# CopZ (Gemella) antibody Fv: variant log

The target is the putative copper chaperone CopZ from Gemella; the sequence shown may be one domain of it.

Target sequence: MKRFKIGGMGCTHCVRIIEETVSALDNVKSASVDFENKVLTVEYVEGEKVDEIIKAVEEIGYELTEI

Starting antibody Fv, each chain numbered sequentially from its first residue: VH: QVQLQESGPGLVKPSETLSLTCTVSGGSIKYPVLLWGWIRQPPGKGLEWIGSIDYKGNTLYNPSLKSRVTISVDTSKNQFSLKMNSMTAADTAVYYCARMQGLREYDGSGYYYVQIKYWGQGTLVTVSS VL: QSALTQPPSVSGAPGQRVAISCTGSSANISDDNTVHWYQQLPRTAPKLLIYGDGNRQSGVPDRFSGSQSGTSASLVITGLQPEDEADYFCQSFDISLRALVFGTGTKVTVL

Computed backbone of the complex, before any changes:
Amino acid sequence: MKRFKIGGMGCTHCVRIIEETVSALDNVKSASVDFENKVLTVEYVEGEKVDEIIKAVEEIGYELTEI
Amino acid sequence: QVQLQESGPGLVKPSETLSLTCTVSGGSIKYPVLLWGWIRQPPGKGLEWIGSIDYKGNTLYNPSLKSRVTISVDTSKNQFSLKMNSMTAADTAVYYCARMQGLREYDGSGYYYVQIKYWGQGTLVTVSS
Amino acid sequence: QSALTQPPSVSGAPGQRVAISCTGSSANISDDNTVHWYQQLPRTAPKLLIYGDGNRQSGVPDRFSGSQSGTSASLVITGLQPEDEADYFCQSFDISLRALVFGTGTKVTVL
Repeated sequence: MKRFKIGGMGCTHCVRIIEETVSALDNVKSASVDFENKVLTVEYVEGEKVDEIIKAVEEIGYELTEI
Repeated sequence: QVQLQESGPGLVKPSETLSLTCTVSGGSIKYPVLLWGWIRQPPGKGLEWIGSIDYKGNTLYNPSLKSRVTISVDTSKNQFSLKMNSMTAADTAVYYCARMQGLREYDGSGYYYVQIKYWGQGTLVTVSS
Repeated sequence: QSALTQPPSVSGAPGQRVAISCTGSSANISDDNTVHWYQQLPRTAPKLLIYGDGNRQSGVPDRFSGSQSGTSASLVITGLQPEDEADYFCQSFDISLRALVFGTGTKVTVL
């Protein structure tokens, strides 16, 4: 399980956009965004793929920093 | 650095079919929140959405145009295309391809929170004898 | 007619405030169906300016702001600059038409 600080998220619809994007990645069991604290929490099925998660979220226009 | 480029003929005769292709570079087509769209603008006038497709091939069309429009996607070439039958002078416009981002309603009947983040440069299509 | 109506033109002197209205209906502007705004400079493609309920796209100056209430939305430009002279379009999805719809467009002139 890994957590990330989210940059560029200004609306509640962004929560679903980020969650749907990350949940579609291979080996991701779940993705949950805390809008108030700007934190993404990702649970893996197997192996951690931090760089792939950051790349996917940046591709759709947001920034991630691992915490 | 996502870039979109329209290609196709600039002149179409009345009653014939318009065929345009959009080539996408500098980004992935595979994310489910991405939608690939066509928008047109008659010279000096407003914008009209034609339709959109996701990477799995699911489409939504402007109902006013649906009977003569087909949008398709080729993920292996990072391209999507527009065919519009029965062109008339009223269809003369700049045609834009676009990367859209948003959420599709569960029943597939519409979108919500859909924005158009990247636009191609546009290609003028003139319908004339 | 268009599902989203805008004034055809607005004008202001440099440094002034201008506002562009976007008037719709419950089918296309609501709490869950928000308005996005685009700037189109002459002979160029439109560019996303404001998305959702007032969020600025990256690189857009903070003199641009958006809001919506009821079935209307507004784009406000404060500190008007000569480079703001352009056409501006609002956009949403209309659930009755089942179509992505654009406003009629507003030309902003800087005097």

All structures here, and the direction of every change in binding, were computed; none was confirmed by measurement.

## 1. Heavy-chain Y113→G

Heavy-chain Y113 sits in CDR-H3. In the starting design, which was the first parent sequence, its aromatic side chain packed against target C11, H13 and I17. C11 belongs to the CxxC motif with which this protein family binds metal. The swap to glycine removed the side chain altogether.

The Y113→G variant was predicted to be a much weaker binder than the parent sequence, which stayed in place. The model gave G113 no placement firm enough to read contacts from. The likely reason is that glycine has nothing with which to fill the space the ring had occupied.

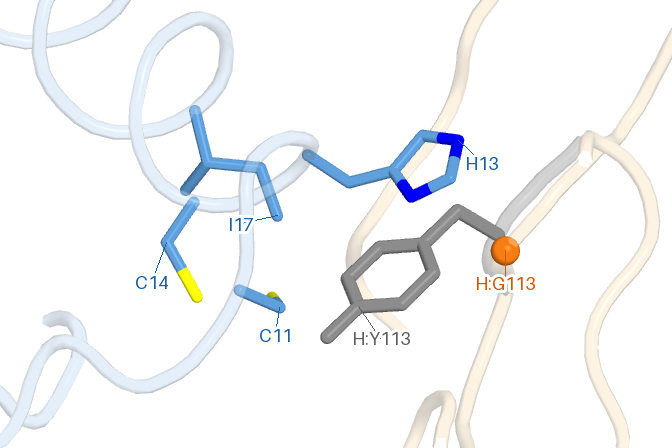
Heavy-chain Y113→G laid onto the earlier design's pose, with the old side chain in gray, the new one in orange and target residues C11, H13, C14 and I17 in blue. Here and below, any dashes link polar atoms that lie close in one sampled model; the text counts only contacts that most of the models share.

## 2. Heavy-chain G26→R, Y31→T and L103→R

This variant carried three swaps. In CDR-H1, G26 only grazed target E59, while Y31 packed against A56 and E59. In CDR-H3, L103 packed against R16 and I17. The swaps put arginine at 26 and 103, and the small, polar threonine at 31.

With all three in place, predicted binding to the target was far lower, and the parent sequence was kept. None of the new residues could be placed reliably. One plausible contributor is R103, which would bring a positive charge towards target R16 where a greasy side chain had been. The swaps were made together, though, so the loss can't be pinned on any one of them.

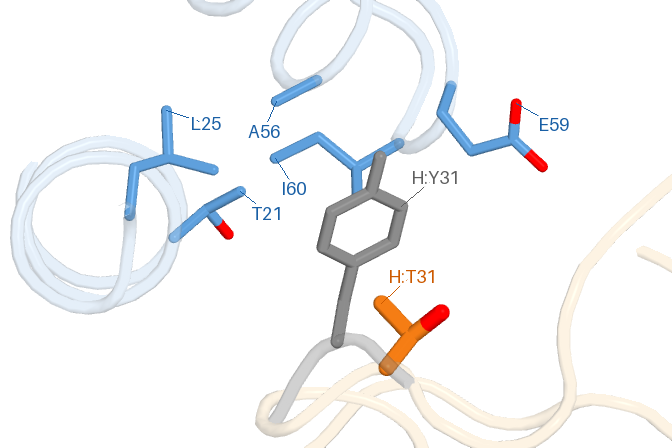
Heavy-chain Y31→T laid onto the earlier design's pose, with target residues T21, L25, A56, E59 and I60.

## 3. Heavy-chain L34→Y

L34 lies at the end of CDR-H1 and made only slight contact with target I60. Tyrosine is bulkier, and adds a hydroxyl to what had been a purely hydrophobic side chain.

L34→Y came out as a far weaker predicted hit than the parent sequence, and it was not carried forward. The model offered no dependable position for Y34. A residue with so little contact might look free to change, but the result suggests that the larger side chain was poorly tolerated here.

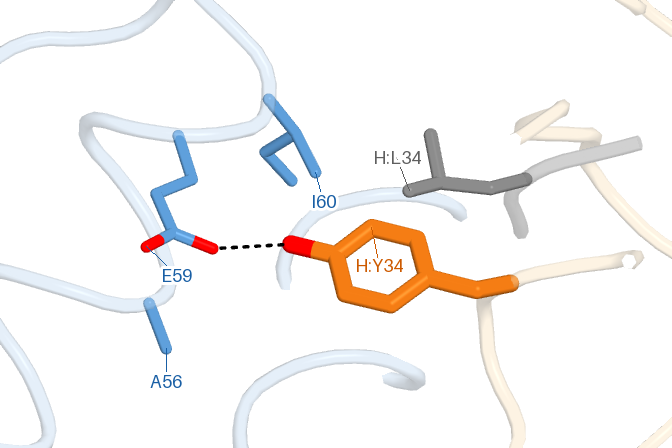
Heavy-chain L34→Y, with target residues A56, E59 and I60.

## 4. Heavy-chain Q101→D

Q101, in CDR-H3, packed against target I60, and its side chain hydrogen-bonded to that residue's backbone. Aspartate is shorter and negatively charged.

Had Q101→D gone ahead, the parent sequence would have been matched, by prediction, as a binder of the target. The swap was not adopted. D101 kept only a marginal touch on I60, and heavy-chain Y113 lost its packing on C11 and I17. In exchange, heavy-chain Y31 gained a hydrogen bond to E59 and packing on I60, and V33 reached E20. These gains may have offset the losses.

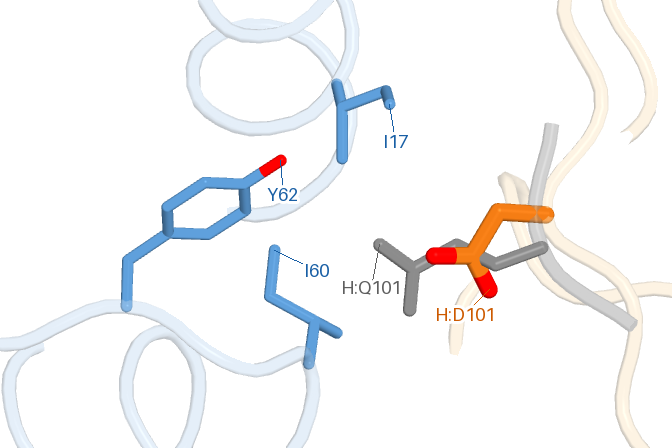
Heavy-chain Q101→D, with target residues I17, I60 and Y62.

## 5. Heavy-chain Y113→T

This variant returned to Y113 and its packing on target C11, H13 and I17. Threonine keeps a hydroxyl but has no ring and is much smaller.

The Y113→T variant was predicted to be a much weaker binder than the parent sequence, which remained unchanged. No trustworthy pose emerged for T113. As with glycine, the loss of aromatic bulk is the likeliest reason, and a hydroxyl alone did not appear to make up for it.

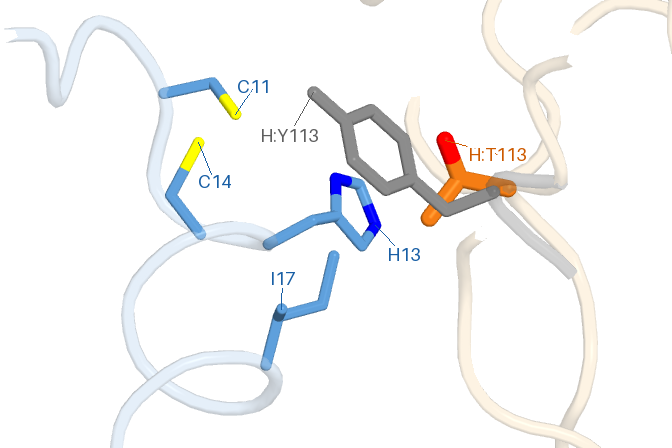
Heavy-chain Y113→T laid onto the earlier design's pose, with target residues C11, H13, C14 and I17.

## 6. Heavy-chain Y113→P

The same tyrosine, with the same three target neighbors, was next exchanged for proline. Proline is hydrophobic, but it is compact, rigid and not aromatic.

For Y113→P, predicted binding to the target was far lower, and the parent sequence carried on. P113 could not be positioned with any certainty. Some hydrophobic character was evidently not enough in the model; the missing ring again fits the result.

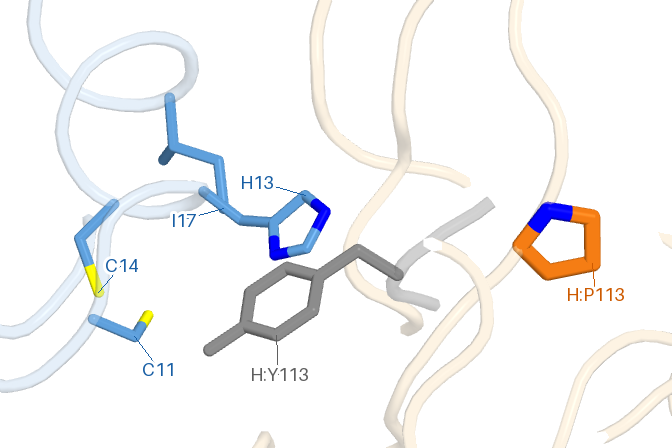
Heavy-chain Y113→P laid onto the earlier design's pose, with target residues C11, H13, C14 and I17.

## 7. Heavy-chain P32→V

P32, in CDR-H1, packed against target A24, a small helix residue. Valine is also hydrophobic and of similar size, but it lacks proline's rigid ring.

P32→V made a stronger predicted hit than the parent sequence. It was carried forward, so V32 became part of the parent from here on. V32 packed against A24 just as P32 had, so the contacts don't account for the gain. What can be said is that the swap kept a modest hydrophobic side chain facing alanine.

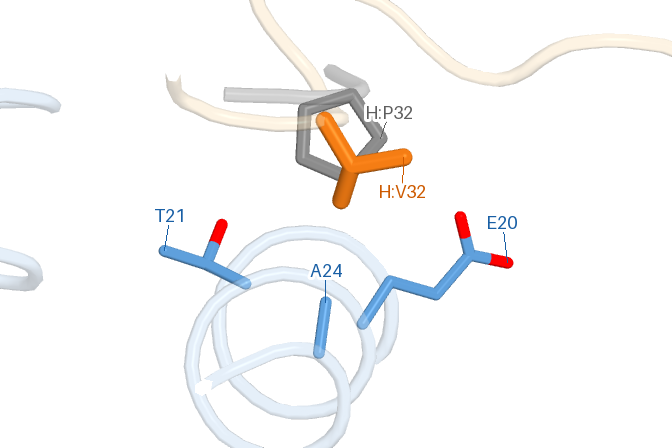
Heavy-chain P32→V, with target residues E20, T21 and A24.

## 8. Heavy-chain Y31→W

Y31, next to the new V32, packed against target A56 and E59. Tryptophan is larger and still aromatic, but has no hydroxyl.

Had Y31→W gone ahead, the parent sequence would have been by far the better binder of the target, according to the prediction. Y31 was therefore retained. W31 still packed against A56 and E59 and even added L25, so the listed contacts don't explain so large a drop. More contact at this position did not mean better predicted binding.

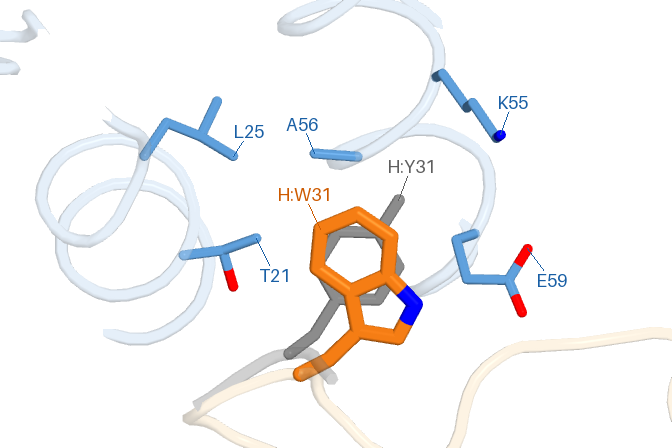
Heavy-chain Y31→W, with target residues T21, L25, K55, A56 and E59.

## 9. Heavy-chain Y113→W

Y113 still packed against target C11, H13 and I17 in the parent. This swap replaced one aromatic residue with a larger one.

The Y113→W variant was predicted to be a stronger binder than the parent sequence, and W113 was carried forward alongside V32. W113 packed against H13 and I17 but no longer against C11. Elsewhere, heavy-chain Y31 gained a hydrogen bond to E59 and packing on I60, while R99 gained a hydrogen bond to the backbone of I60 as Q101 lost its own. Taken with the glycine, threonine and proline variants, this suggests that the site favors a broad aromatic surface.

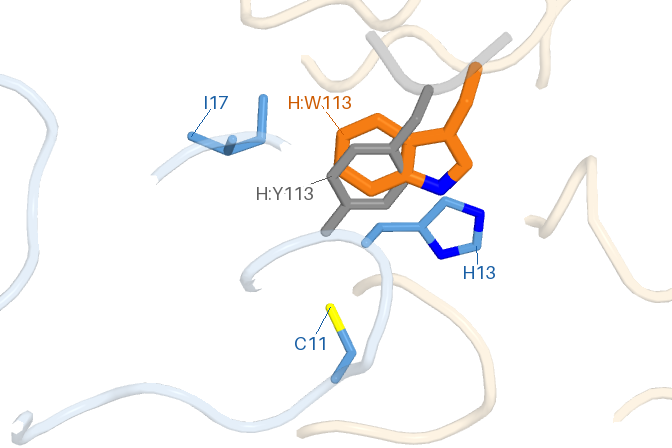
Heavy-chain Y113→W, with target residues C11, H13 and I17.

## 10. Heavy-chain G27→L and Y112→R, light-chain D32→F

Three swaps were combined here. Heavy-chain G27, in CDR-H1, just brushed target E59. Heavy-chain Y112, in CDR-H3, packed against H13 and hydrogen-bonded to R16. Light-chain D32, in CDR-L1, bonded to H13 through its backbone.

With these swaps, predicted binding to the target was far lower, and none of them was kept. The model settled on no reliable placement for any of the three new residues. Arginine at heavy-chain 112 would set one positive charge near another, that of target R16, which may have hurt. The individual contributions remain unseparated.

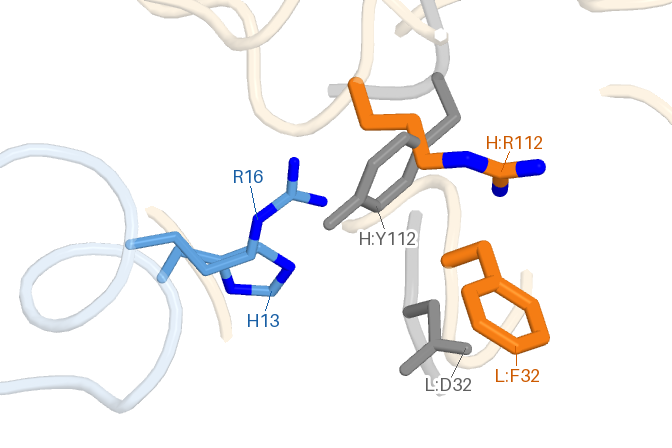
Heavy-chain Y112→R and light-chain D32→F laid onto the earlier design's pose, with target residues H13 and R16.

## 11. Light-chain N55→A

Light-chain N55, in CDR-L2, packed against target G10. Alanine is smaller and has no polar group.

N55→A gave a stronger predicted hit than the parent sequence, and A55 joined V32 and W113 in the parent. A55 still packed against G10, and heavy-chain Q101 gained a hydrogen bond to target Y62. The direct contact was unchanged, so the cause is uncertain, but a small nonpolar side chain evidently suited the glycine in the model.

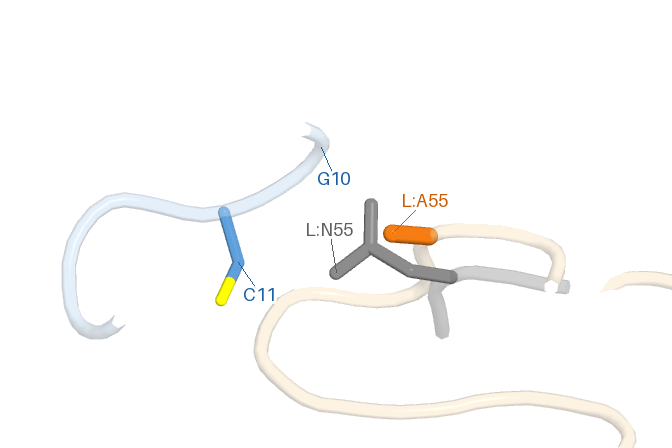
Light-chain N55→A, with target residues G10 and C11.

## 12. Heavy-chain Q101→Y

In the current parent, Q101 packed against target I17 and hydrogen-bonded to Y62. Tyrosine brought a ring while keeping a polar group.

Had Q101→Y gone ahead, the parent sequence would have been matched as a binder of the target, by prediction. The swap was not adopted. Y101 packed against I17, I60 and Y62, and its side chain hydrogen-bonded to the backbone of I60. Y31 also gained packing on T21, and V33 on I60. Against that, heavy-chain S28 lost a backbone hydrogen bond to E59, and V32 its packing on A24. The richer local contacts may have been balanced by those losses.

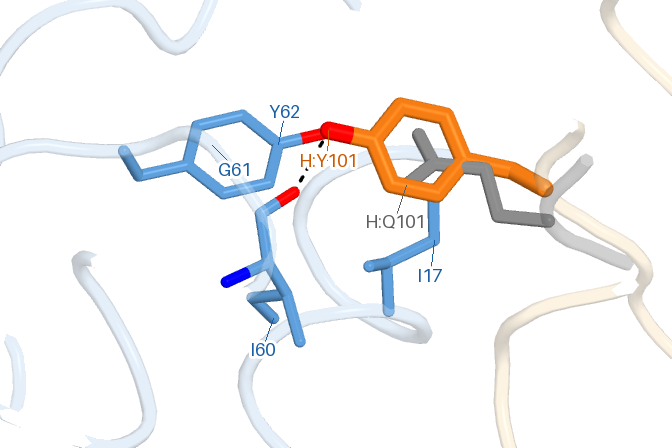
Heavy-chain Q101→Y, with target residues I17, I60, G61 and Y62.

## 13. Heavy-chain V33→P

V33, in the middle of CDR-H1, packed against target I17. Proline is similar in size but stiffens the chain.

The V33→P variant was predicted to be a weaker binder than the parent sequence, so V33 stayed. P33 held on to I17 and added T21, which Y31 also reached. The contacts therefore give no reason for the decline; proline's rigidity within the loop is one possibility.

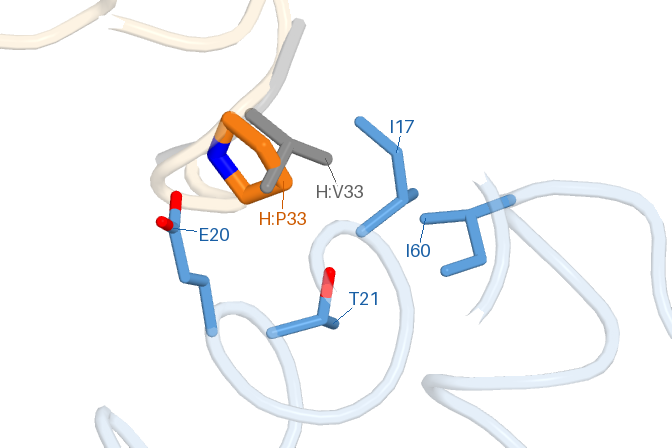
Heavy-chain V33→P, with target residues I17, E20, T21 and I60.

## 14. Heavy-chain Q101→Y and K117→Q, light-chain D32→E

Here Q101→Y was combined with two other swaps. Q101 packed against target I17 and hydrogen-bonded to Y62. Heavy-chain K117, in CDR-H3, lay at the fringe of I60, G61 and Y62. Light-chain D32 made a backbone hydrogen bond to H13, and its replacement, glutamate, kept the negative charge.

For this combination, predicted binding to the target was higher, and all three swaps were carried forward. Y101 packed against I17, I60 and Y62 and hydrogen-bonded to the backbone of I60. The side chain of Q117 bonded to that same backbone, and E32 preserved the backbone bond to H13. Y31 gained packing on T21, and V33 on I60. Q101→Y alone had only matched its parent, so the gain probably depended on at least one of the other two swaps, though which one is unknown.

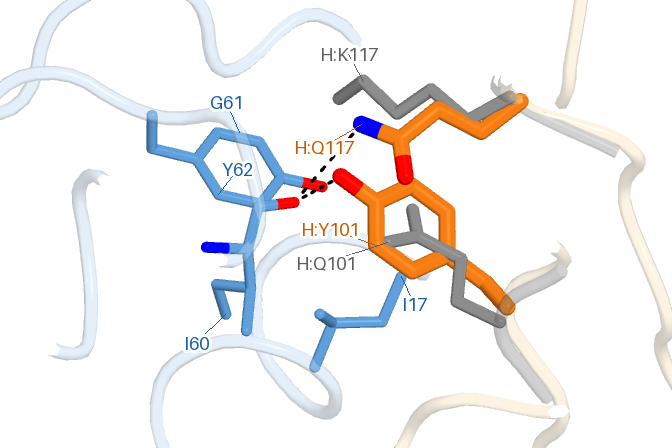
Heavy-chain Q101→Y and K117→Q, with target residues I17, I60, G61 and Y62.

## 15. Heavy-chain V33→L

V33 now packed against both target I17 and I60. Leucine is equally hydrophobic but longer.

V33→L was a weaker predicted hit than the parent sequence, and V33 was retained. L33 kept I17 but exchanged I60 for E20, and heavy-chain L103 lost its packing on I17. Trading a hydrophobic neighbor for a charged one is a likely part of the reason.

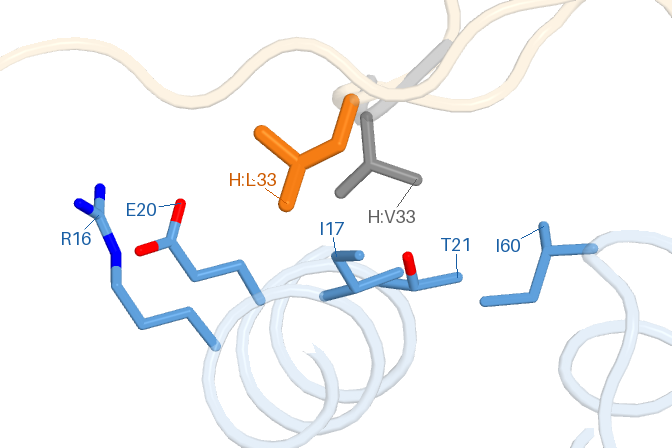
Heavy-chain V33→L, with target residues R16, I17, E20, T21 and I60.

## Final design

The overall best was the parent sequence left by the combined variant in section 14. It carried heavy-chain P32→V, Q101→Y, Y113→W and K117→Q, with light-chain D32→E and N55→A. It was predicted to bind far better than the starting design.

Final antibody Fv: VH: QVQLQESGPGLVKPSETLSLTCTVSGGSIKYVVLLWGWIRQPPGKGLEWIGSIDYKGNTLYNPSLKSRVTISVDTSKNQFSLKMNSMTAADTAVYYCARMYGLREYDGSGYYWVQIQYWGQGTLVTVSS VL: QSALTQPPSVSGAPGQRVAISCTGSSANISDENTVHWYQQLPRTAPKLLIYGDGARQSGVPDRFSGSQSGTSASLVITGLQPEDEADYFCQSFDISLRALVFGTGTKVTVL

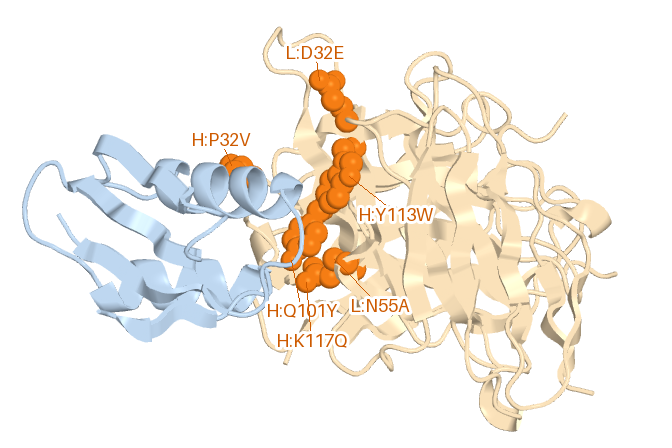
The whole final complex, with the target in pale blue, the binder in pale orange and the side chains that differ from the start as orange spheres.

## What this target wants from a binder

The predictions favor a hydrophobic and aromatic heavy-chain surface against target I17, A24, A56 and I60, edged with hydrogen bonds. The clearest lesson is at heavy-chain 113, beside H13 and I17: tryptophan was preferred to tyrosine, while glycine, threonine and proline all fared far worse.

In CDR-H1, they favor tyrosine at 31, since tryptophan was much worse despite good contacts; threonine was tried only in a losing combination. Valine suited 32, against A24. It also suited 33, where both proline and leucine were worse. Leucine is best left at 34, as tyrosine there was heavily penalized.

Around I60 and Y62, position 101 was tolerant: aspartate and tyrosine each matched their parents when tried alone. Tyrosine there, glutamine at 117 and glutamate at light-chain 32 did well together, but their separate worth is unknown. At light-chain 55, beside G10, small alanine was favored.

What to avoid is shrinking the aromatic residue at 113 or enlarging the side chain at 34. Adding positive charge near target R16 also looks risky, though arginine at 103 and 112 was tested only alongside other swaps.